Side-chain swaps in a minibinder against a DsrE/DsrF-like protein

The target was a DsrE/DsrF-like family protein from Desulfoluna.

Target sequence: MTAQQTPFALFAYRQEPGCFIHVLLNGLDLSDKGHPVKIVLEGPATTLLSELESLDAPLPALFKKASDLGLIDGYCLACATKLGAREGAEASGLAPLSDMSGHPSIARYVEKGYTVINF

Starting binder sequence: FREDEELSEENLRRYFRELIEYLRARGYSELTIEYIRELEPLFLRMARRYERRGDMAEFRRIFFNYLRRYYQ

This is the structural model for those sequences.
Amino acid sequence: MTAQQTPFALFAYRQEPGCFIHVLLNGLDLSDKGHPVKIVLEGPATTLLSELESLDAPLPALFKKASDLGLIDGYCLACATKLGAREGAEASGLAPLSDMSGHPSIARYVEKGYTVINF
Amino acid sequence: FREDEELSEENLRRYFRELIEYLRARGYSELTIEYIRELEPLFLRMARRYERRGDMAEFRRIFFNYLRRYYQ
Repeated sequence: MTAQQTPFALFAYRQEPGCFIHVLLNGLDLSDKGHPVKIVLEGPATTLLSELESLDAPLPALFKKASDLGLIDGYCLACATKLGAREGAEASGLAPLSDMSGHPSIARYVEKGYTVINF
Repeated sequence: FREDEELSEENLRRYFRELIEYLRARGYSELTIEYIRELEPLFLRMARRYERRGDMAEFRRIFFNYLRRYYQ
């Protein structure tokens, strides 16, 4: 019997690599198990986009894998702008998210049927 | 699916179309269908990158591994 896998939206807020890596690991694990997954970077986590290549392994490779699989939905435009991370975020090629007064709306994901997890 | 078939851009689009038809026949939600549809251009770009690198064998492994998640 085929059952649909619960879709998850993972919101990454903290800039610490040790926190961010868990977002990537869980996102990749959920995706590998057939769940639809969207990852949203907001707050201080947006600053990681300008320094990804300088972070310790395995974080750059995990991010690239997640990005290649389309798991990274985008980044908070207002947060990246306020924290001076706009250039790195734009260079990443990720979509700016701004549908709630410049920020990504949790409601948008909930209304689509995603289960939201804040990290 | 046929893992020995050439993985041209036309065949990639066909594989995504067939996957979507399969998921619809099994009653998957429109959220899941749209999620899969959004991945097609990403995989097409990935295929072009791997082709330029001369590494289509690796791309084939990635792509068919992904399809297997849905074809139970």

All structures and binding outcomes described here were computed, and none was measured in an experiment.

Step 1. There was reason to expect that Y28Q/Y35H made binding weaker than in the starting design. Binder Y28, in a loop, had rested against target T2 and Q4. Y35, on helix 2, had covered target P36, V37 and K38 and hydrogen-bonded to the V37 backbone. The shorter histidine may have missed that bond, but the variant could not be placed reliably, and neither swap was kept.

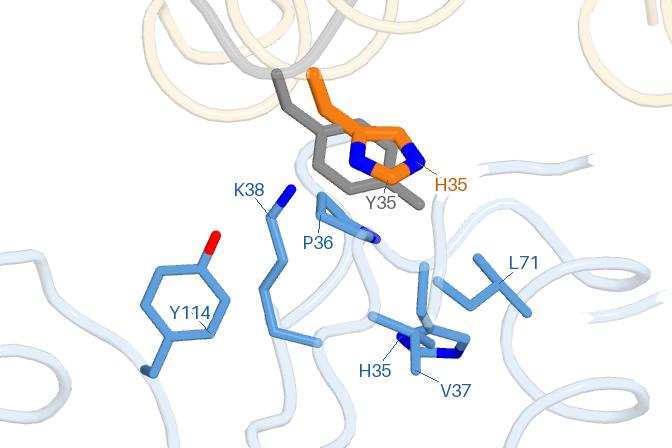
Y35H near target P36, V37 and K38, with the old side chain gray, the new one orange and target residues blue. Here and below, any dashes link polar atoms that lie close in one sampled model; the text goes by what most predictions agree on, which may be fewer bonds.

Step 2. The predicted effect of E38Y/L39I on binding was negative. On binder helix 2, E38 had formed a salt bridge with target K38, while L39 only grazed target L69 and G70. With the variant's position uncertain, the lost negative charge was only a plausible explanation. The pair was dropped.

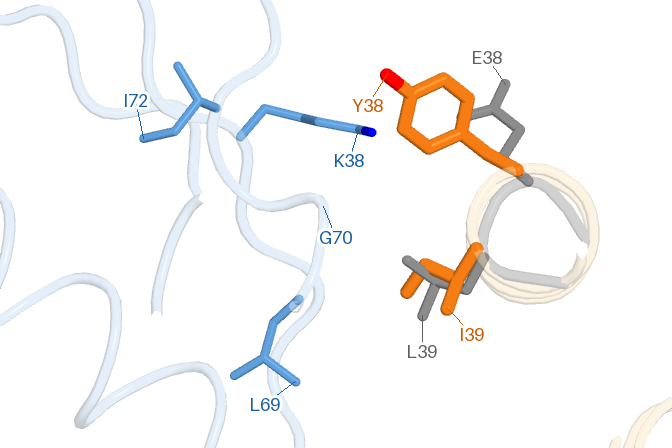
E38Y/L39I overlaid on the earlier pose, near target K38, L69 and G70.

Step 3. Y28N/R69Y likely made a poorer binder than the working design, by prediction, and was set aside. Binder R69, on helix 3, had hydrogen-bonded to target S31 and paired with acidic D32. Tyrosine could not supply that charge, and asparagine offered less packing surface than Y28, though no dependable structure showed which mattered.

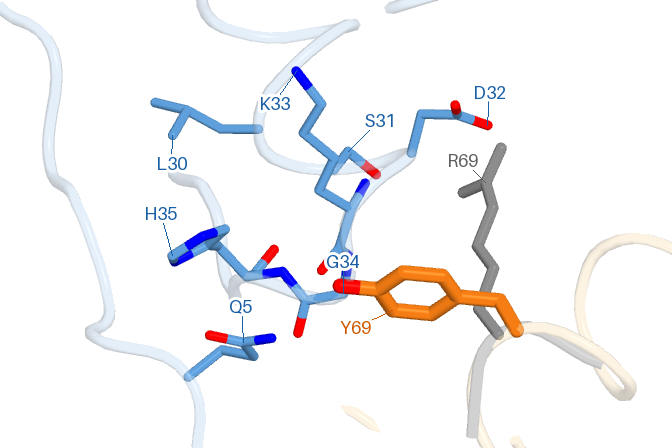
R69Y overlaid on the earlier pose, near target S31 and D32.

Step 4. There was reason to expect weaker binding from L31I/Y35H, which was not kept. Binder L31, on helix 2, had nestled among target P7, P36, K112, G113 and Y114. Isoleucine branches closer to the backbone and may have fitted poorly, but the new contacts were unresolved, and losing Y35 could equally have been responsible.

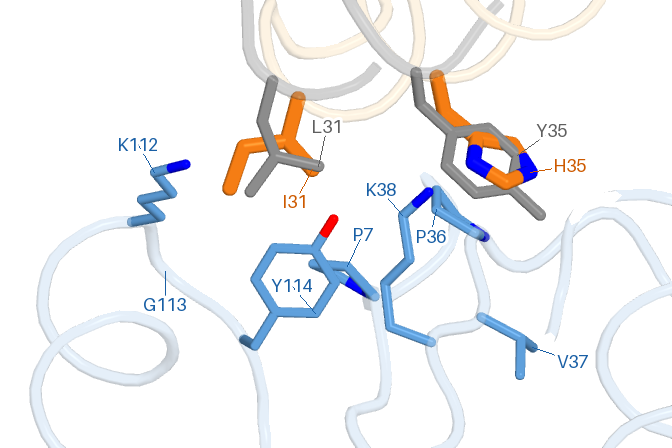
L31I/Y35H beside target P7, P36, V37 and Y114.

Step 5. The computed effect of L31Y/F43Y/R49K was negative, so the working design stayed unchanged. Along binder helix 2, the swaps put a bulky ring at the closely surrounded position 31, added a hydroxyl where F43 brushed target L69, and shortened the side chain salt-bridged to target D68. Crowding at 31 was possible, but no convincing complex emerged to show it.

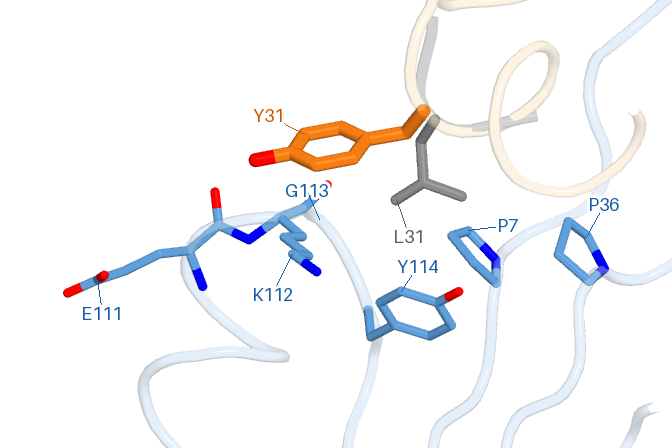
L31Y overlaid on the earlier pose, near target P7, P36 and K112.

Step 6. T32M/M46R was predicted to give a far better binder and became the working design. On helix 2, M32 packed against target P36, which threonine had scarcely reached. M46 had simply leaned on target D68, whereas R46 formed a salt bridge with it, packed against S67 and hydrogen-bonded to the S92 backbone. The binder also shifted: its E38 paired with target K112, L39 met target G70 and R45 met target A95, while L31 lost some packing. Matching the charge of D68 probably helped, although neither swap was tested alone.

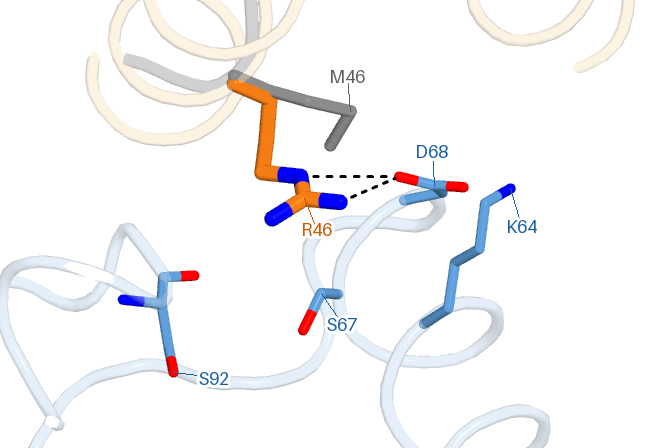
M46R near target S67, D68 and S92, with the old binder overlaid on the new pose.

Step 7. There was reason to expect that L42R/R69P made binding much weaker, and it was discarded. Binder L42 had lain against target G70, and R69 had hydrogen-bonded to target S31. Proline could not retain those bonds and may have distorted helix 3, while arginine may have been too large at 42. The modeled arrangement was too uncertain to tell.

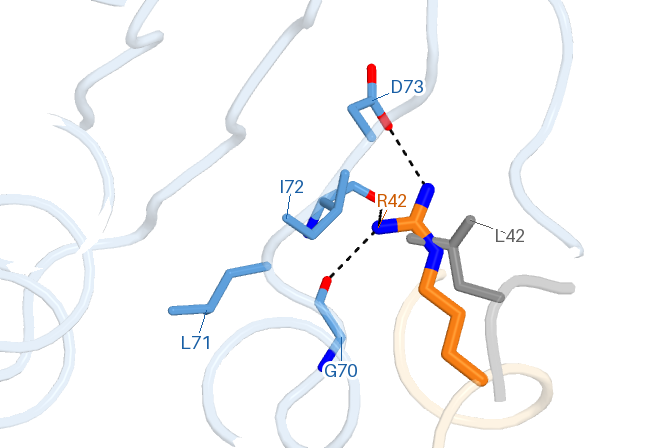
L42R beside target G70, I72 and D73.

Step 8. The predicted effect of M32T/Y50F was strongly negative, and both swaps were rejected. Binder M32 had contacted target P36, and Y50 on helix 2 had hydrogen-bonded to target K64 and D68. Threonine's shorter reach, phenylalanine's missing hydroxyl or both might explain why the variant found no clear placement despite retaining R46.

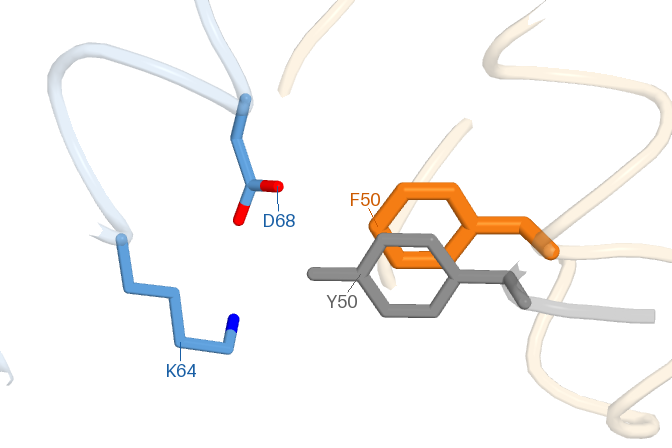
Y50F beside target K64 and D68.

Step 9. Y35W/R46H/R69Y likely made a far poorer binder, as modeled, and was not adopted. It replaced the binder side chains bonded to target V37, D68 and S31, respectively. Tryptophan lacks tyrosine's hydroxyl, and a mostly neutral histidine is a poor substitute for arginine beside an acid. Either could have contributed, but the new geometry was unreliable.

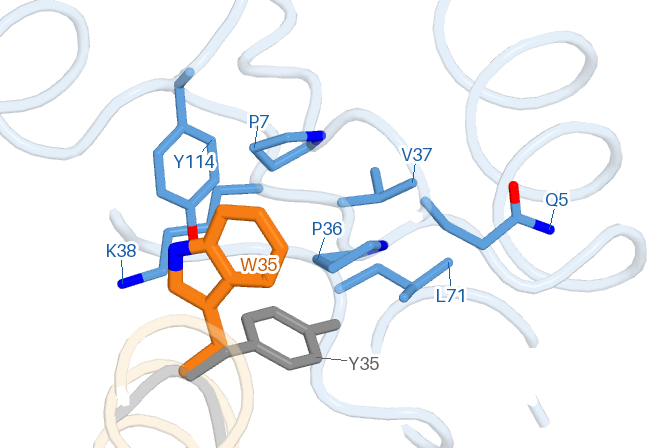
Y35W overlaid on the earlier pose, near target P36, V37 and K38.

Step 10. There was reason to expect much weaker binding from R46T/Y50N/I62K, so the working design stood. Binder R46 and Y50 on helix 2 and I62 on helix 3 had all converged on target D68. Shortening the first two and charging the third probably dismantled that cluster, although no trustworthy structure confirmed it.

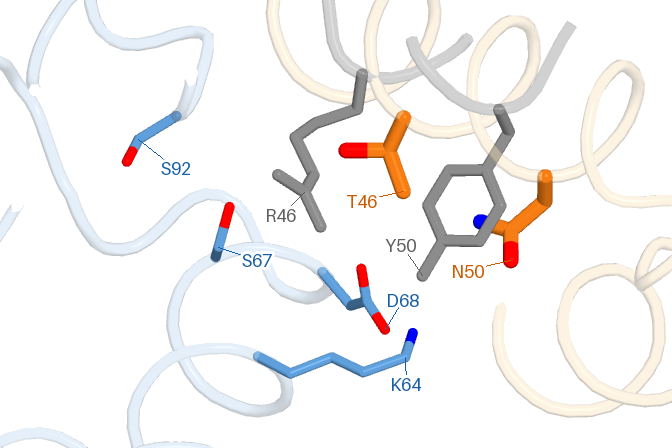
R46T/Y50N beside target K64, S67, D68 and S92.

Step 11. The computed effect of R17E/R37G/L42V was positive, and all three swaps were carried forward. Binder positions 17, on helix 1, and 37, on helix 2, had no lasting target contact before or after, and V42 met target G70 as leucine had. Elsewhere, binder F43 gained packing against target G70, and R49 hydrogen-bonded to the target S92 backbone. Helix 2 may have settled more favorably, but no single swap could be credited.

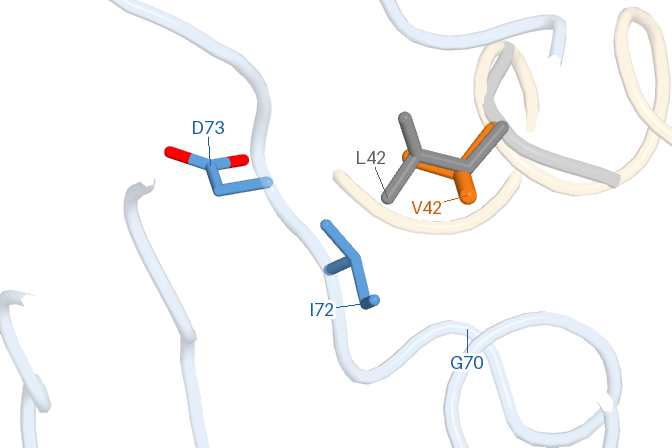
L42V beside target G70, I72 and D73.

Step 12. L31E/M32H/R46E was predicted to make a far poorer binder and was dropped. Binder L31 had packed against target P7 and G113, M32 had skimmed target P36, and R46 had paired with target D68. The variant's binding mode was unclear, but glutamate plausibly suited neither the nonpolar contact at 31 nor the neighboring acid at 46.

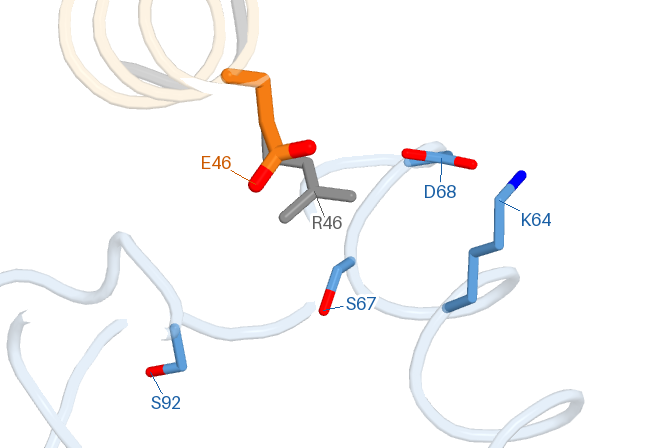
R46E overlaid on the earlier pose, near target S67 and D68.

Step 13. There was reason to expect that L39N/R53K made binding stronger, and it joined the working design. Binder N39 lay against target G70 as leucine had, while K53, further along helix 2, gave up arginine's faint contact with target E53. Binder R46 gained a hydrogen bond to the target S67 backbone, and Y66 reached target L69. However, binder V42 and F43 lost some packing, Y50 lost its bond to target K64, and R61 approached that like-charged lysine. These mixed changes did not clearly explain the gain.

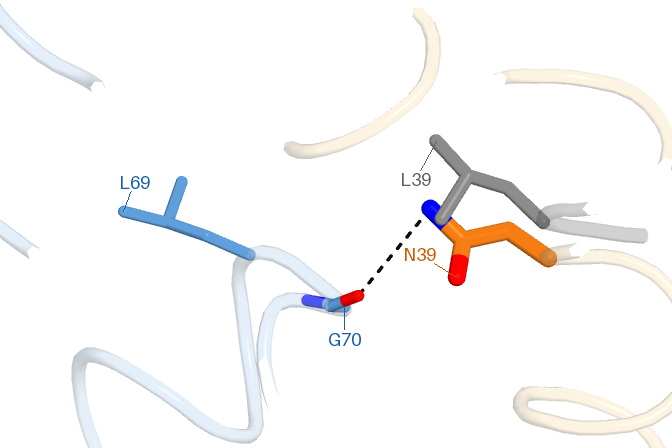
L39N beside target L69 and G70.

Step 14. The predicted effect of Y28Q/V42T was about neutral, and it was not retained. Binder Y28 by now had no persistent target contact, and Q28 only brushed target T2. Threonine at 42, like the similarly shaped valine, just grazed target I72. Binder L31 and M32 gained packing against target P36 without evident benefit.

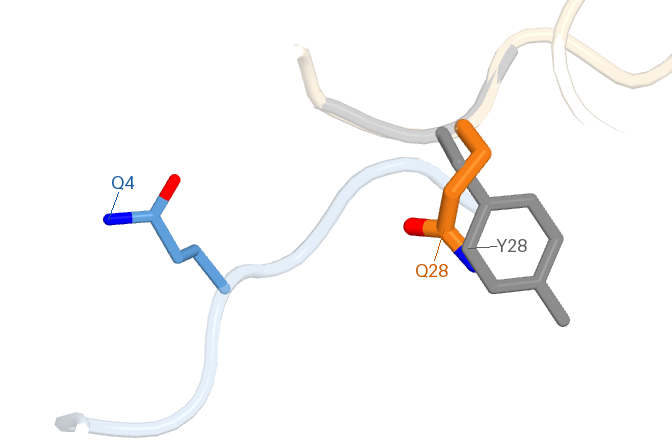
Y28Q beside target Q4.

Step 15. Y28Q/K53R/Y66F likely made a poorer binder, by computation, and was set aside. Binder positions 28 and 53 remained at most marginally involved, and F66 on helix 3 packed against target L69 as tyrosine had. Although binder M32 gained packing with target P36, S29 lost it with target Q4, as did N39 and F43 with target G70.

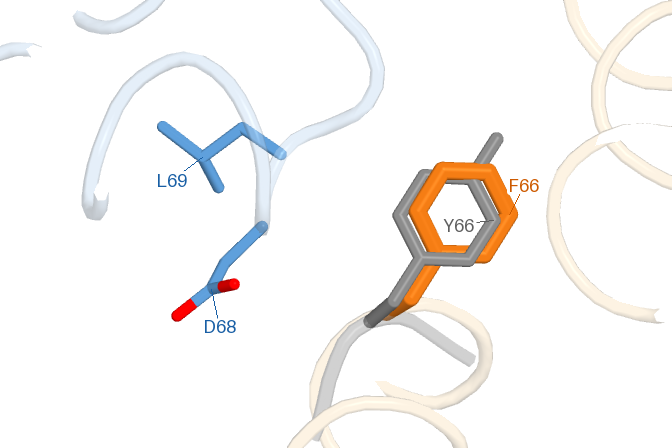
Y66F beside target D68 and L69.

Step 16. There was reason to expect that Y28Q/K53R made binding neither stronger nor weaker, so the working design stayed. Neither binder position held a stable target contact before or after, and M32 again gained packing with target P36. Comparison with step 15 pointed to Y66F as the harmful swap there. The hydroxyl apparently mattered, although its contacts did not show why.

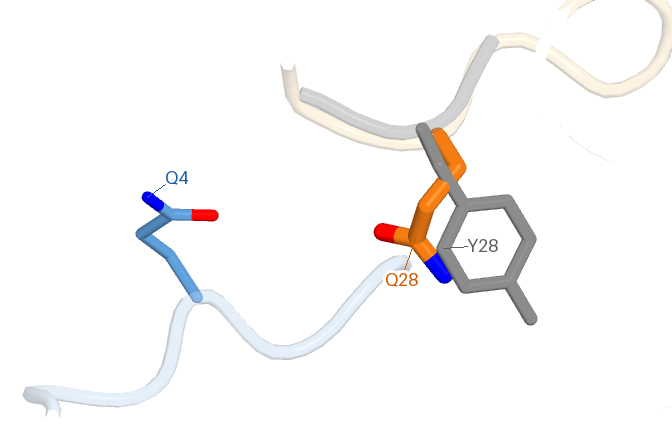
Y28Q with target Q4 nearby.

The best design overall came from step 13. It carried R17E/T32M/R37G/L39N/L42V/M46R/R53K, had a confidently modeled interface and was predicted to bind far better than the start.

Final binder sequence: FREDEELSEENLRRYFEELIEYLRARGYSELMIEYIGENEPVFLRRARRYERKGDMAEFRRIFFNYLRRYYQ

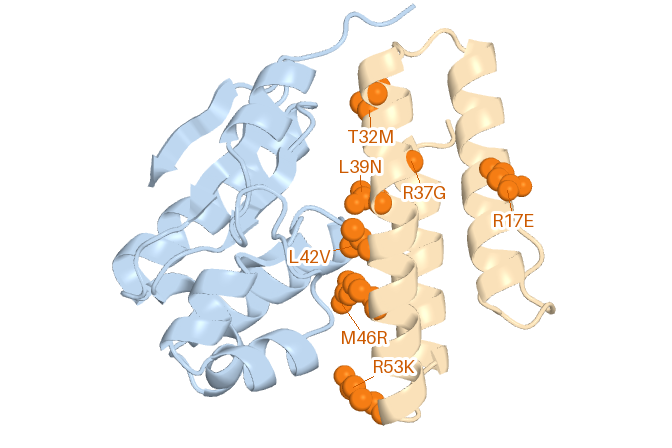
The final complex, with the target pale blue, the binder pale orange and side chains that differ from the start as orange spheres.

For this target, the predictions favored an interface carried mainly by binder helix 2. At one end, leucine at 31 met target P7, tyrosine at 35 covered target P36 through K38 and bonded to the V37 backbone, and glutamate at 38 paired with target K38 and K112. Further along, binder N39 and F43 lay against target G70, and arginine at 46, introduced together with methionine at 32, engaged target S67 and D68. Helix 3 added isoleucine at 62 against target D68, with tyrosine at 66 and arginine at 69 against target L69.

Binder positions 28 and 53 tolerated glutamine and arginine, respectively, and 42 accepted valine or threonine. The predictions argued against removing the Y66 hydroxyl. On the evidence of combined swaps only, they also disfavored replacing binder L31, Y35, E38, Y50 or R69, or putting a shorter neutral or acidic side chain at 46.